# Pairing a minibinder with the edge of a β-sheet

The exposed edge of a β-sheet poses a double chemical problem. Its backbone offers hydrogen bonds that water already satisfies, while the surface beside it mixes greasy side chains with acidic ones. A binder has to make up for the water it displaces from both.

The target here is a DUF4352 domain-containing protein from a marine sediment metagenome, and the binder is a 65-residue miniprotein. All structures and binding effects below are computed, not measured, and may be mistaken.

Target sequence: MQGQRFVIHVELGTLAANTNGFIALPFACQLIAVAAVGDNAHTATFDLGTVADPDGILDGKAPGVSDAGAYYYPADFNGAVATAGQPFPIAAEGELAWSVDFDGPTNTTAIQKASIDFWFAE

Starting binder: MKTKPKIIVSGDEKILEKFAEKLKEIFEKHGNKKLFKRLMEQLEENKDLFEKLKKEFEKYEKELN

A model of the two together, with the target as the first chain:
Amino acid sequence: MQGQRFVIHVELGTLAANTNGFIALPFACQLIAVAAVGDNAHTATFDLGTVADPDGILDGKAPGVSDAGAYYYPADFNGAVATAGQPFPIAAEGELAWSVDFDGPTNTTAIQKASIDFWFAE
Amino acid sequence: MKTKPKIIVSGDEKILEKFAEKLKEIFEKHGNKKLFKRLMEQLEENKDLFEKLKKEFEKYEKELN
Repeated sequence: MQGQRFVIHVELGTLAANTNGFIALPFACQLIAVAAVGDNAHTATFDLGTVADPDGILDGKAPGVSDAGAYYYPADFNGAVATAGQPFPIAAEGELAWSVDFDGPTNTTAIQKASIDFWFAE
Repeated sequence: MKTKPKIIVSGDEKILEKFAEKLKEIFEKHGNKKLFKRLMEQLEENKDLFEKLKKEFEKYEKELN
């Protein structure tokens, strides 16, 4: 069976505070990659998880900077409910919780042009 | 603090049709209105699909009454 791929893009723009949100999937699928990027994101951290375990898939990952992007494949899934090296299965009507901790210990300048891409396979 | 990010779903026509089909099923259940609202908000920037779904939900509500 050929799995169809799709992307959910979250455009965040300028981030000057800690920010979080949710995305929802109306049918069963697998998370196969995540890309996070923002100008001036050196000390920011990115979490991804479920509602119950908001850092259960990606815990404390650094977003990419500017034109480089940071890409997280299944080998990078370091959260407690993920299995590293395996796509993350999402049931129909499942939700993912994402969060950006905007400020690290050394950088409080706003992140510009922030975005997150979630890559799925059916 | 909750923001209103711009969310765009990208996929081929078959995937978008599946989104619409499953969203109708969630609406029909009547028991998960929070999920339905979130899914509709995720489609606001897909204007063609969003308007098609709104028309279908109006039609469906009339048939249920």

The binder's strand pairs with the target's from Val7 to Glu11. Its first helix lies over target Phe6, Pro26, Phe27 and Glu122, and its second reaches target Ala24, Glu93 and Glu95. Each step mutates the baseline, meaning the best design so far, and is compared with it.

## Asp12Ser and Leu64Asn

Are Asp12Ser and Leu64Asn expected to raise or lower affinity?

They are expected to raise it, and both carry forward. In the loop after the binder's strand, Asp12 only grazes target Gln4, whereas serine's hydroxyl hydrogen-bonds to it. That bond plausibly helps, although binder Ile26 loses contact with target Pro26. Position 64, in the third helix, has no steady target contact either way.

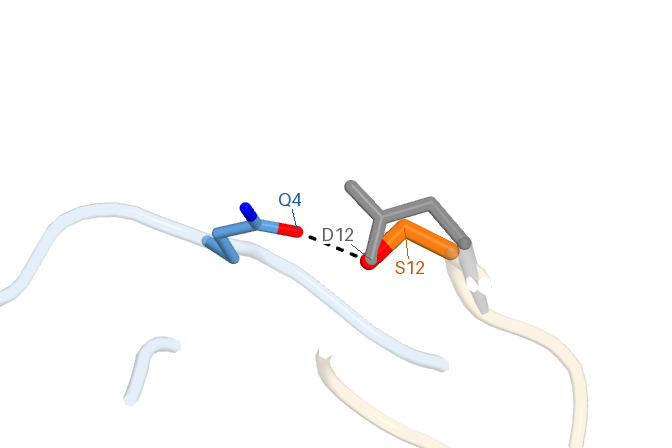
Asp12Ser beside target Gln4, with the old side chain gray, the new one orange and target residues blue. Only one of the repeated predictions is pictured each time, with dashes for its possible hydrogen bonds; only those that persist from model to model count as bonds in the text.

## Arg38Ala and Leu39Val

Is the Arg38Ala, Leu39Val variant a predicted gain, loss or neutral change?

It is a large predicted loss, with no reliable bound structure. In the baseline's second helix, Arg38 lies against target Phe22 and Ala24 and forms a salt bridge with Glu95, while binder Leu39 covers target Ala24 and Pro26. Shortening both probably removes the charge pair and leaves the surface poorly covered.

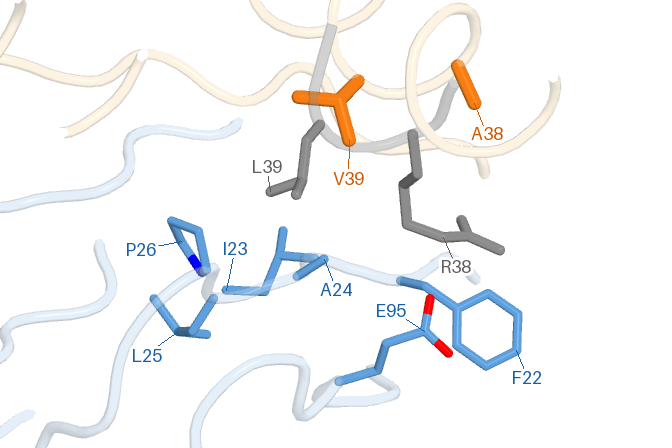
Arg38Ala and Leu39Val laid onto the earlier pose, near target Phe22, Ala24, Pro26 and Glu95.

## Ile7Lys and Lys22Thr

Would you agree that Ile7Lys with Lys22Thr makes a better binder?

No, it is predicted to bind far worse, and its placement is uncertain. Binder Ile7 brushes the target strand, and binder Lys22 rests on target Pro26 and Phe27. Lysine suits a strand less well than isoleucine, and threonine lacks lysine's long hydrocarbon stem, so either mutation could be responsible.

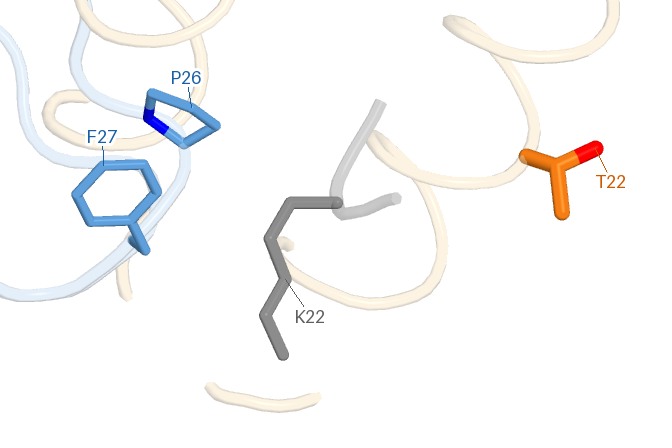
Lys22Thr laid onto the earlier pose, beside target Pro26 and Phe27.

## Ser10Pro and Lys18Phe

Should Ser10Pro and Lys18Phe strengthen or weaken binding?

They are expected to weaken it greatly, leaving no convincing complex. Binder Ser10 pairs through its backbone with target Val7, and proline has no amide hydrogen for such pairing. In the first helix, Lys18 touches target Phe27 and makes a salt bridge with Glu122, which phenylalanine cannot replace.

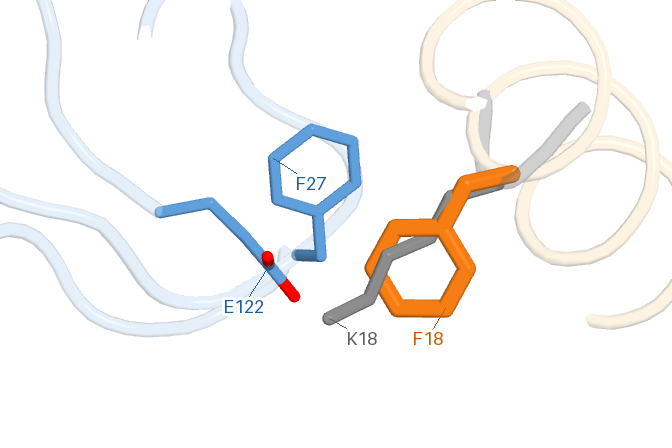
Lys18Phe near target Phe27 and Glu122.

## Pro5Phe, Lys6Leu, Ile15Leu and Arg38Met

Do Pro5Phe, Lys6Leu, Ile15Leu and Arg38Met count as gain, loss or neutral?

They count as a large predicted loss, without a dependable binding arrangement. In the baseline, binder Pro5 touches target Leu12, binder Lys6 pairs with target Glu11, and binder Ile15 sits against target Gln4, Phe6, Phe27 and Glu122. Methionine at 38 cannot keep the salt bridge to target Glu95, but that is only one possible cause.

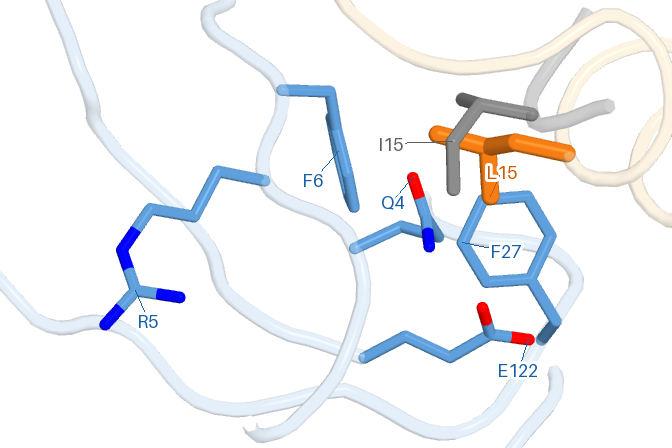
Ile15Leu among target Gln4, Phe6, Phe27 and Glu122.

## Leu35Ile and Glu45Asn

Is it fair to say that Leu35Ile with Glu45Asn binds better?

Yes, by prediction, and this becomes the baseline. In the second helix, Leu35 touches target Glu93, while isoleucine also reaches Glu95. Loop position 45 makes no lasting target contact.

The first helix seems to settle differently too. Its Ile26 regains target Pro26, its Lys29 forms a salt bridge with target Glu93, and its His30 hydrogen-bonds to the same glutamate. These additions may outweigh binder Ile8's lost packing on target His9.

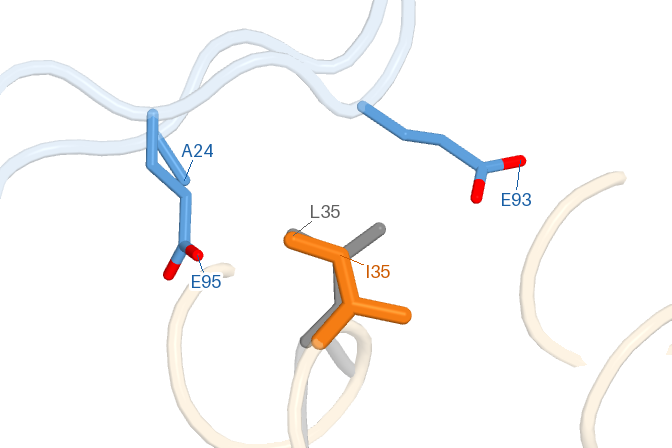
Leu35Ile near target Ala24, Glu93 and Glu95.

## Ile7Val and Gln42Pro

Are Ile7Val and Gln42Pro expected to enhance or reduce affinity?

They are expected to reduce it sharply. Binder Ile7 rests on target Val10, which the shorter valine only skims. Binder Gln42 lies against target Ile23 and Ala24 and hydrogen-bonds to the Ala24 backbone. Proline keeps none of this and may distort the helix, where Arg38 also loses target Ala24. Added packing elsewhere does not compensate.

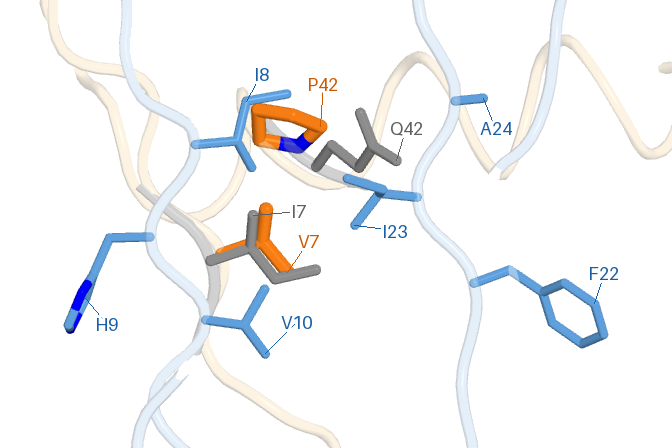
Ile7Val and Gln42Pro with target Val10, Ile23 and Ala24.

## Lys6His and Ile15Lys

How would you classify Lys6His with Ile15Lys: gain, loss or neutral?

It is a large predicted loss. Histidine keeps the backbone pairing with target Glu11. Lysine at 15 still touches target Gln4 and Phe6, reaches Phe27 and even forms a salt bridge with Glu122. The contacts alone do not explain the drop, though putting a charge against aromatic rings may cost more than the bridge returns.

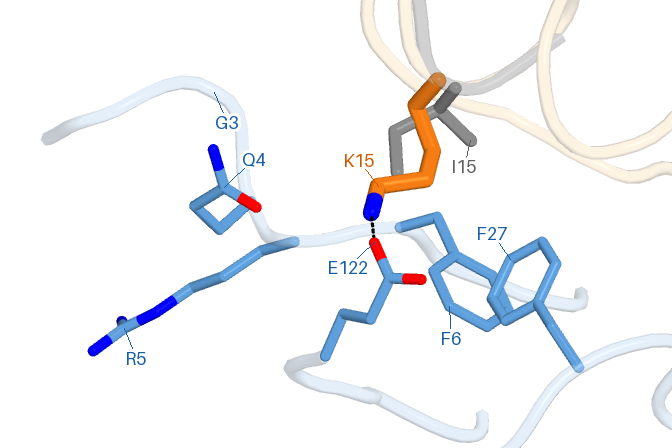
Ile15Lys among target Gln4, Phe6, Phe27 and Glu122.

## Lys6Phe and Gln42Asn

Does the claim that Lys6Phe and Gln42Asn improve binding hold?

No, predicted binding is much worse. Phenylalanine retains the backbone bond to target Glu11 and leans on that residue, but removes a positive charge beside it. Asparagine keeps the hydrogen bond to target Ala24 yet, being a carbon shorter, loses the packing on Ile23 and Ala24. Binder Arg38 also leaves Ala24, so the hydrogen bond alone may be insufficient.

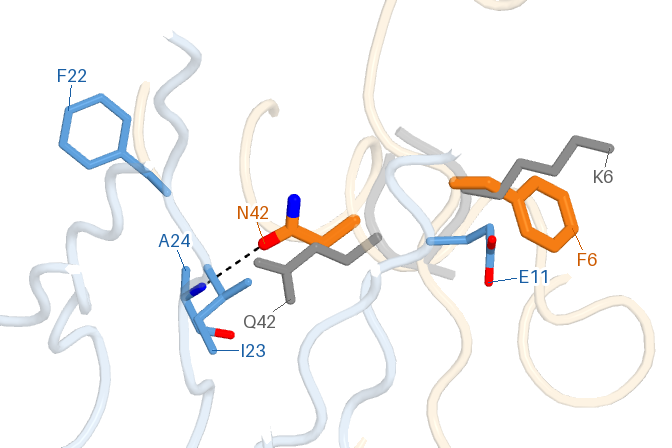
Gln42Asn and Lys6Phe with target Glu11, Ile23 and Ala24.

## Met1Gly and Ser10His

Should Met1Gly and Ser10His raise or lower affinity?

They are expected to raise it, and both are kept. At the binder's tip, methionine has no steady target contact and glycine just brushes target Thr14. Histidine preserves the backbone pairing with target Val7. Such small contact changes leave the improvement unexplained.

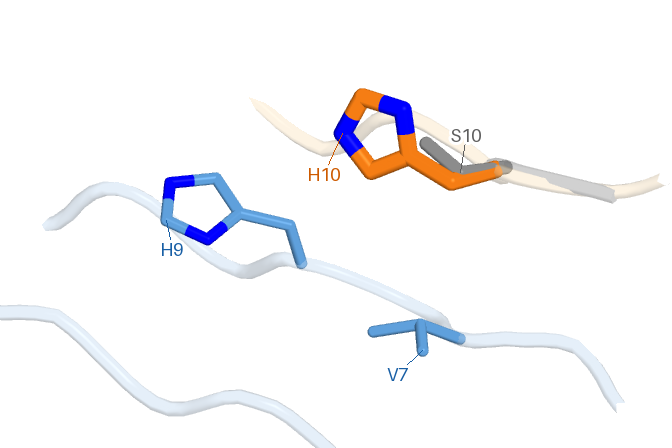
Ser10His beside target Val7 and His9.

## Ile15Val and Leu39Met

Is Ile15Val with Leu39Met a gain, a loss or neutral?

It is a predicted loss. Valine holds target Gln4 and Phe6 but no longer reaches Glu122. Methionine covers target Ala24, Leu25 and Pro26 as leucine does, while nearby binder Ile35 loses target Glu93. Both mutations preserve hydrophobicity, which suggests that size and shape matter too.

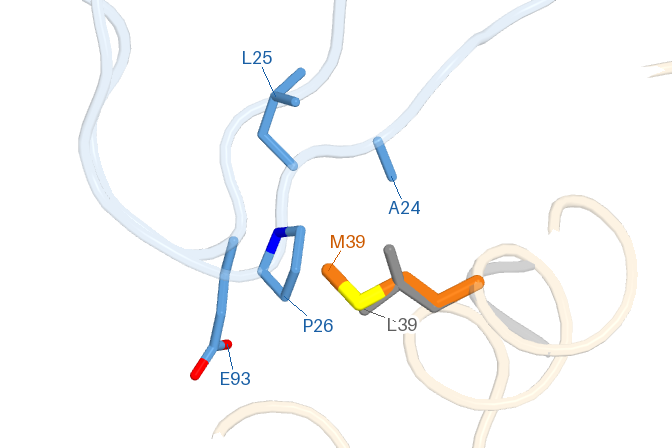
Leu39Met near target Ala24, Leu25, Pro26 and Glu93.

## Glu17Lys, Lys18Glu, Arg38Ile and Gln42Asn

Would you call the Glu17Lys, Lys18Glu, Arg38Ile, Gln42Asn variant a better binder?

No, it is modelled as far worse. Position 17 stays clear of the target. Glutamate at 18 still touches target Phe27 but turns the salt bridge with Glu122 into a likely repulsion. Positions 38 and 42 lose their steady contacts, including the bridge to target Glu95. Packing shifts elsewhere too, with both gains and losses.

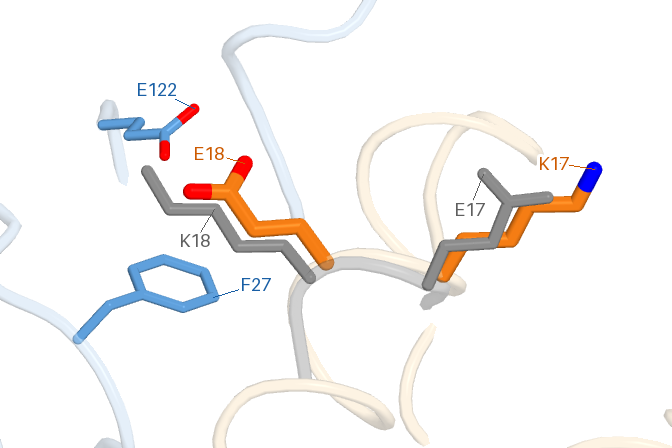
Lys18Glu and Glu17Lys with target Phe27 and Glu122.

## Pro5Tyr and Lys22Met

Are Pro5Tyr and Lys22Met expected to enhance or reduce affinity?

They are expected to do neither, so the baseline stands. Tyrosine keeps proline's contact with target Leu12 and adds Val10 and Trp98. Binder Thr3 gains target Thr19, but binder Ile7 loses target Val10, so the changes may cancel. Methionine rests on target Pro26 and Phe27 as lysine does, suggesting that length matters more than charge there.

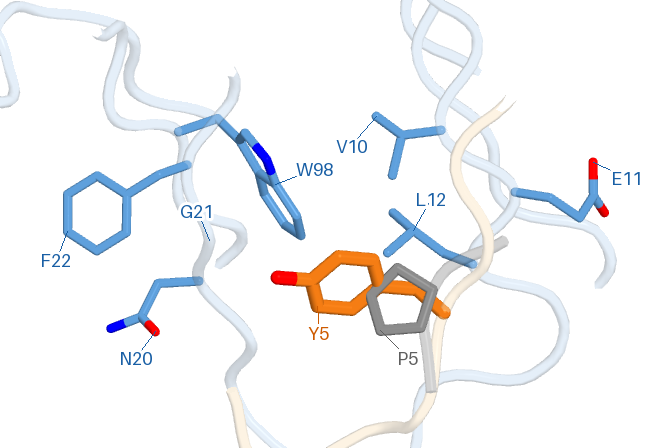
Pro5Tyr near target Val10, Leu12 and Trp98.

## Gly1Tyr and Phe19Trp

Do Gly1Tyr and Phe19Trp amount to gain, loss or no change?

They amount to a predicted loss. The binder's tip trades a faint contact with target Thr14 for faint ones with Asn18 and Asn20. In the first helix, tryptophan keeps phenylalanine's contacts with target Phe6, Pro26 and Phe27 and adds target Ile8 and Leu25. Touching more does not help here, perhaps because the larger ring crowds the site.

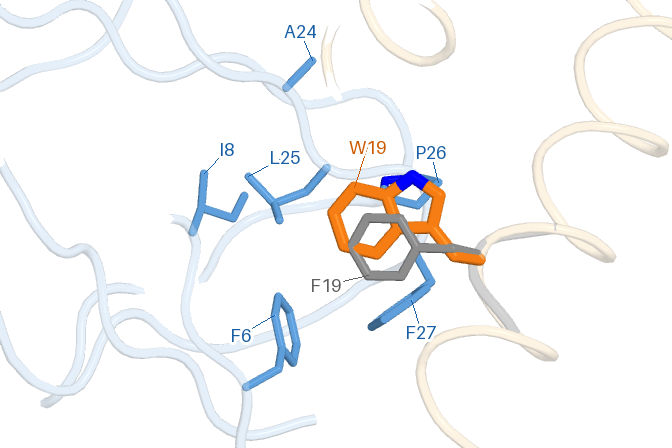
Phe19Trp among target Phe6, Ile8, Leu25, Pro26 and Phe27.

## Gly1Thr, Lys6Ser, Val9Ala and Leu39Gln

Can Gly1Thr, Lys6Ser, Val9Ala and Leu39Gln be said to improve binding?

No, predicted binding is far worse, and no credible complex emerges. In the baseline, Gly1 and Val9 touch the target only lightly, and Lys6 pairs with target Glu11. Serine and alanine may weaken the binder's strand, while glutamine brings a polar amide to the spot where leucine covers target Ala24, Leu25 and Pro26.

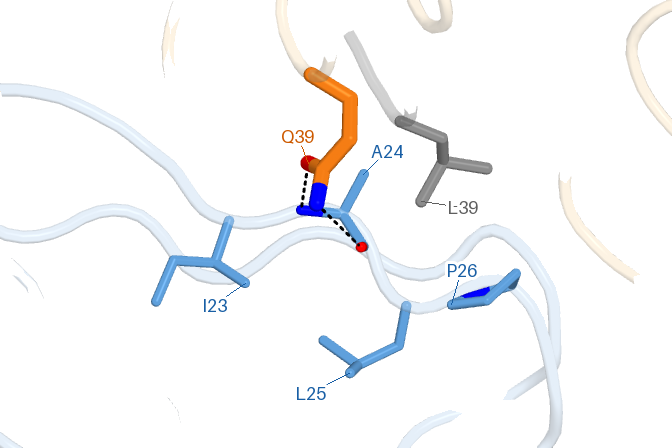
Leu39Gln near target Ala24, Leu25 and Pro26.

## Val9Ile, Leu23Ile, Leu53Val and Phe57Ile

Should Val9Ile, Leu23Ile, Leu53Val and Phe57Ile strengthen or weaken binding?

They are expected to strengthen it, and all carry forward. Position 9 still only skims the target strand. In the first helix, isoleucine at 23 rests on target Pro26, where leucine has no steady contact. Positions 53 and 57, in the third helix, stay off the target. The new nonpolar contact or altered packing within the binder could be responsible.

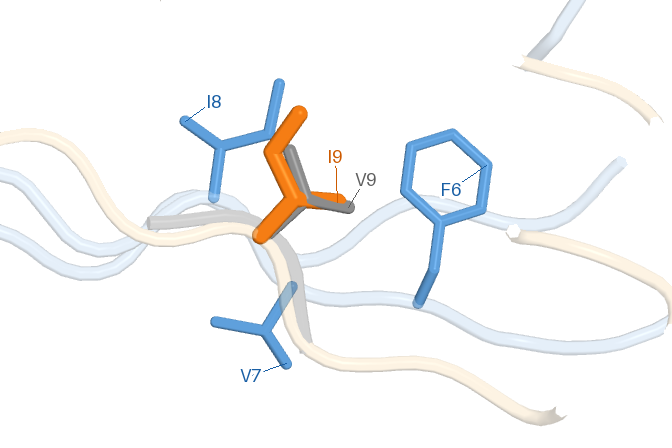
Val9Ile beside target Phe6, Val7 and Ile8.

## Lys6Phe, Lys14Glu, Arg38Ile and Gln42Glu

Is the Lys6Phe, Lys14Glu, Arg38Ile, Gln42Glu variant a gain, a loss or neutral?

It is a large predicted loss, with no trustworthy bound structure. The mutations remove positive side chains beside target Glu11, Gln4 and Glu95 and add negative ones facing an already acidic site. Charged glutamate also cannot donate the hydrogen bond that binder Gln42 makes to the target's Ala24 backbone.

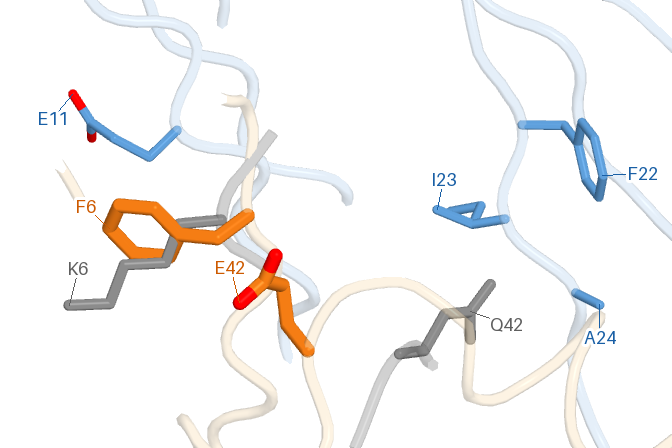
Lys6Phe and Gln42Glu with target Glu11, Ile23 and Ala24.

## What this target wants

The best design carries Met1Gly, Val9Ile, Ser10His, Asp12Ser, Leu23Ile, Leu35Ile, Glu45Asn, Leu53Val, Phe57Ile and Leu64Asn. It is predicted to bind far better than the start, with a confidently modelled interface.

Final binder: GKTKPKIIIHGSEKILEKFAEKIKEIFEKHGNKKIFKRLMEQLENNKDLFEKVKKEIEKYEKENN

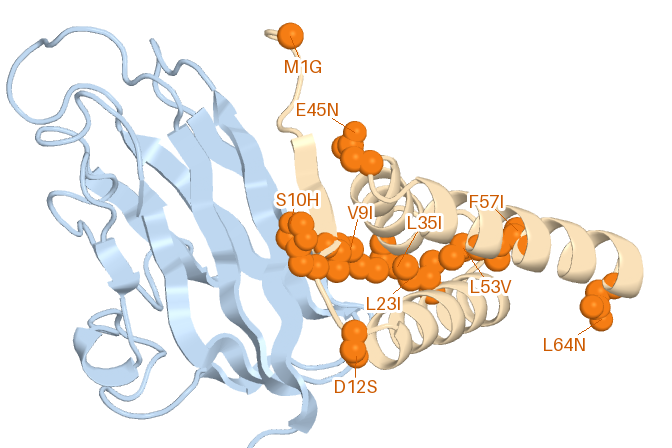
The final complex, with the target pale blue, the binder pale orange and side chains that differ from the start as orange spheres.

Because the mutations come in groups, the role of any one is an inference. The predictions favor an intact binder strand, with Lys6, Ile8 and His10 pairing with target Glu11, His9 and Val7, followed by a small polar Ser12 for target Gln4.

They also favor closely fitted nonpolar side chains. Binder Ile15, Phe19, Ile23, Ile26 and Leu39 cover target Phe6 and the stretch from Ala24 to Phe27, helped by a long side chain at 22. Around that patch, the target's Glu122 takes binder Lys18, its Glu95 takes Arg38, and its Glu93 takes His30, with Ile35 resting alongside. Binder Gln42 supplies both packing and a hydrogen bond to the target's Ala24 backbone.

The predictions argue against proline at 10 or 42, removing the positive charge at 6, 18 or 38, adding charge at 15, and shortening 15, 39 or 42. Larger rings bring no predicted benefit in these variants, even when they touch more of the target.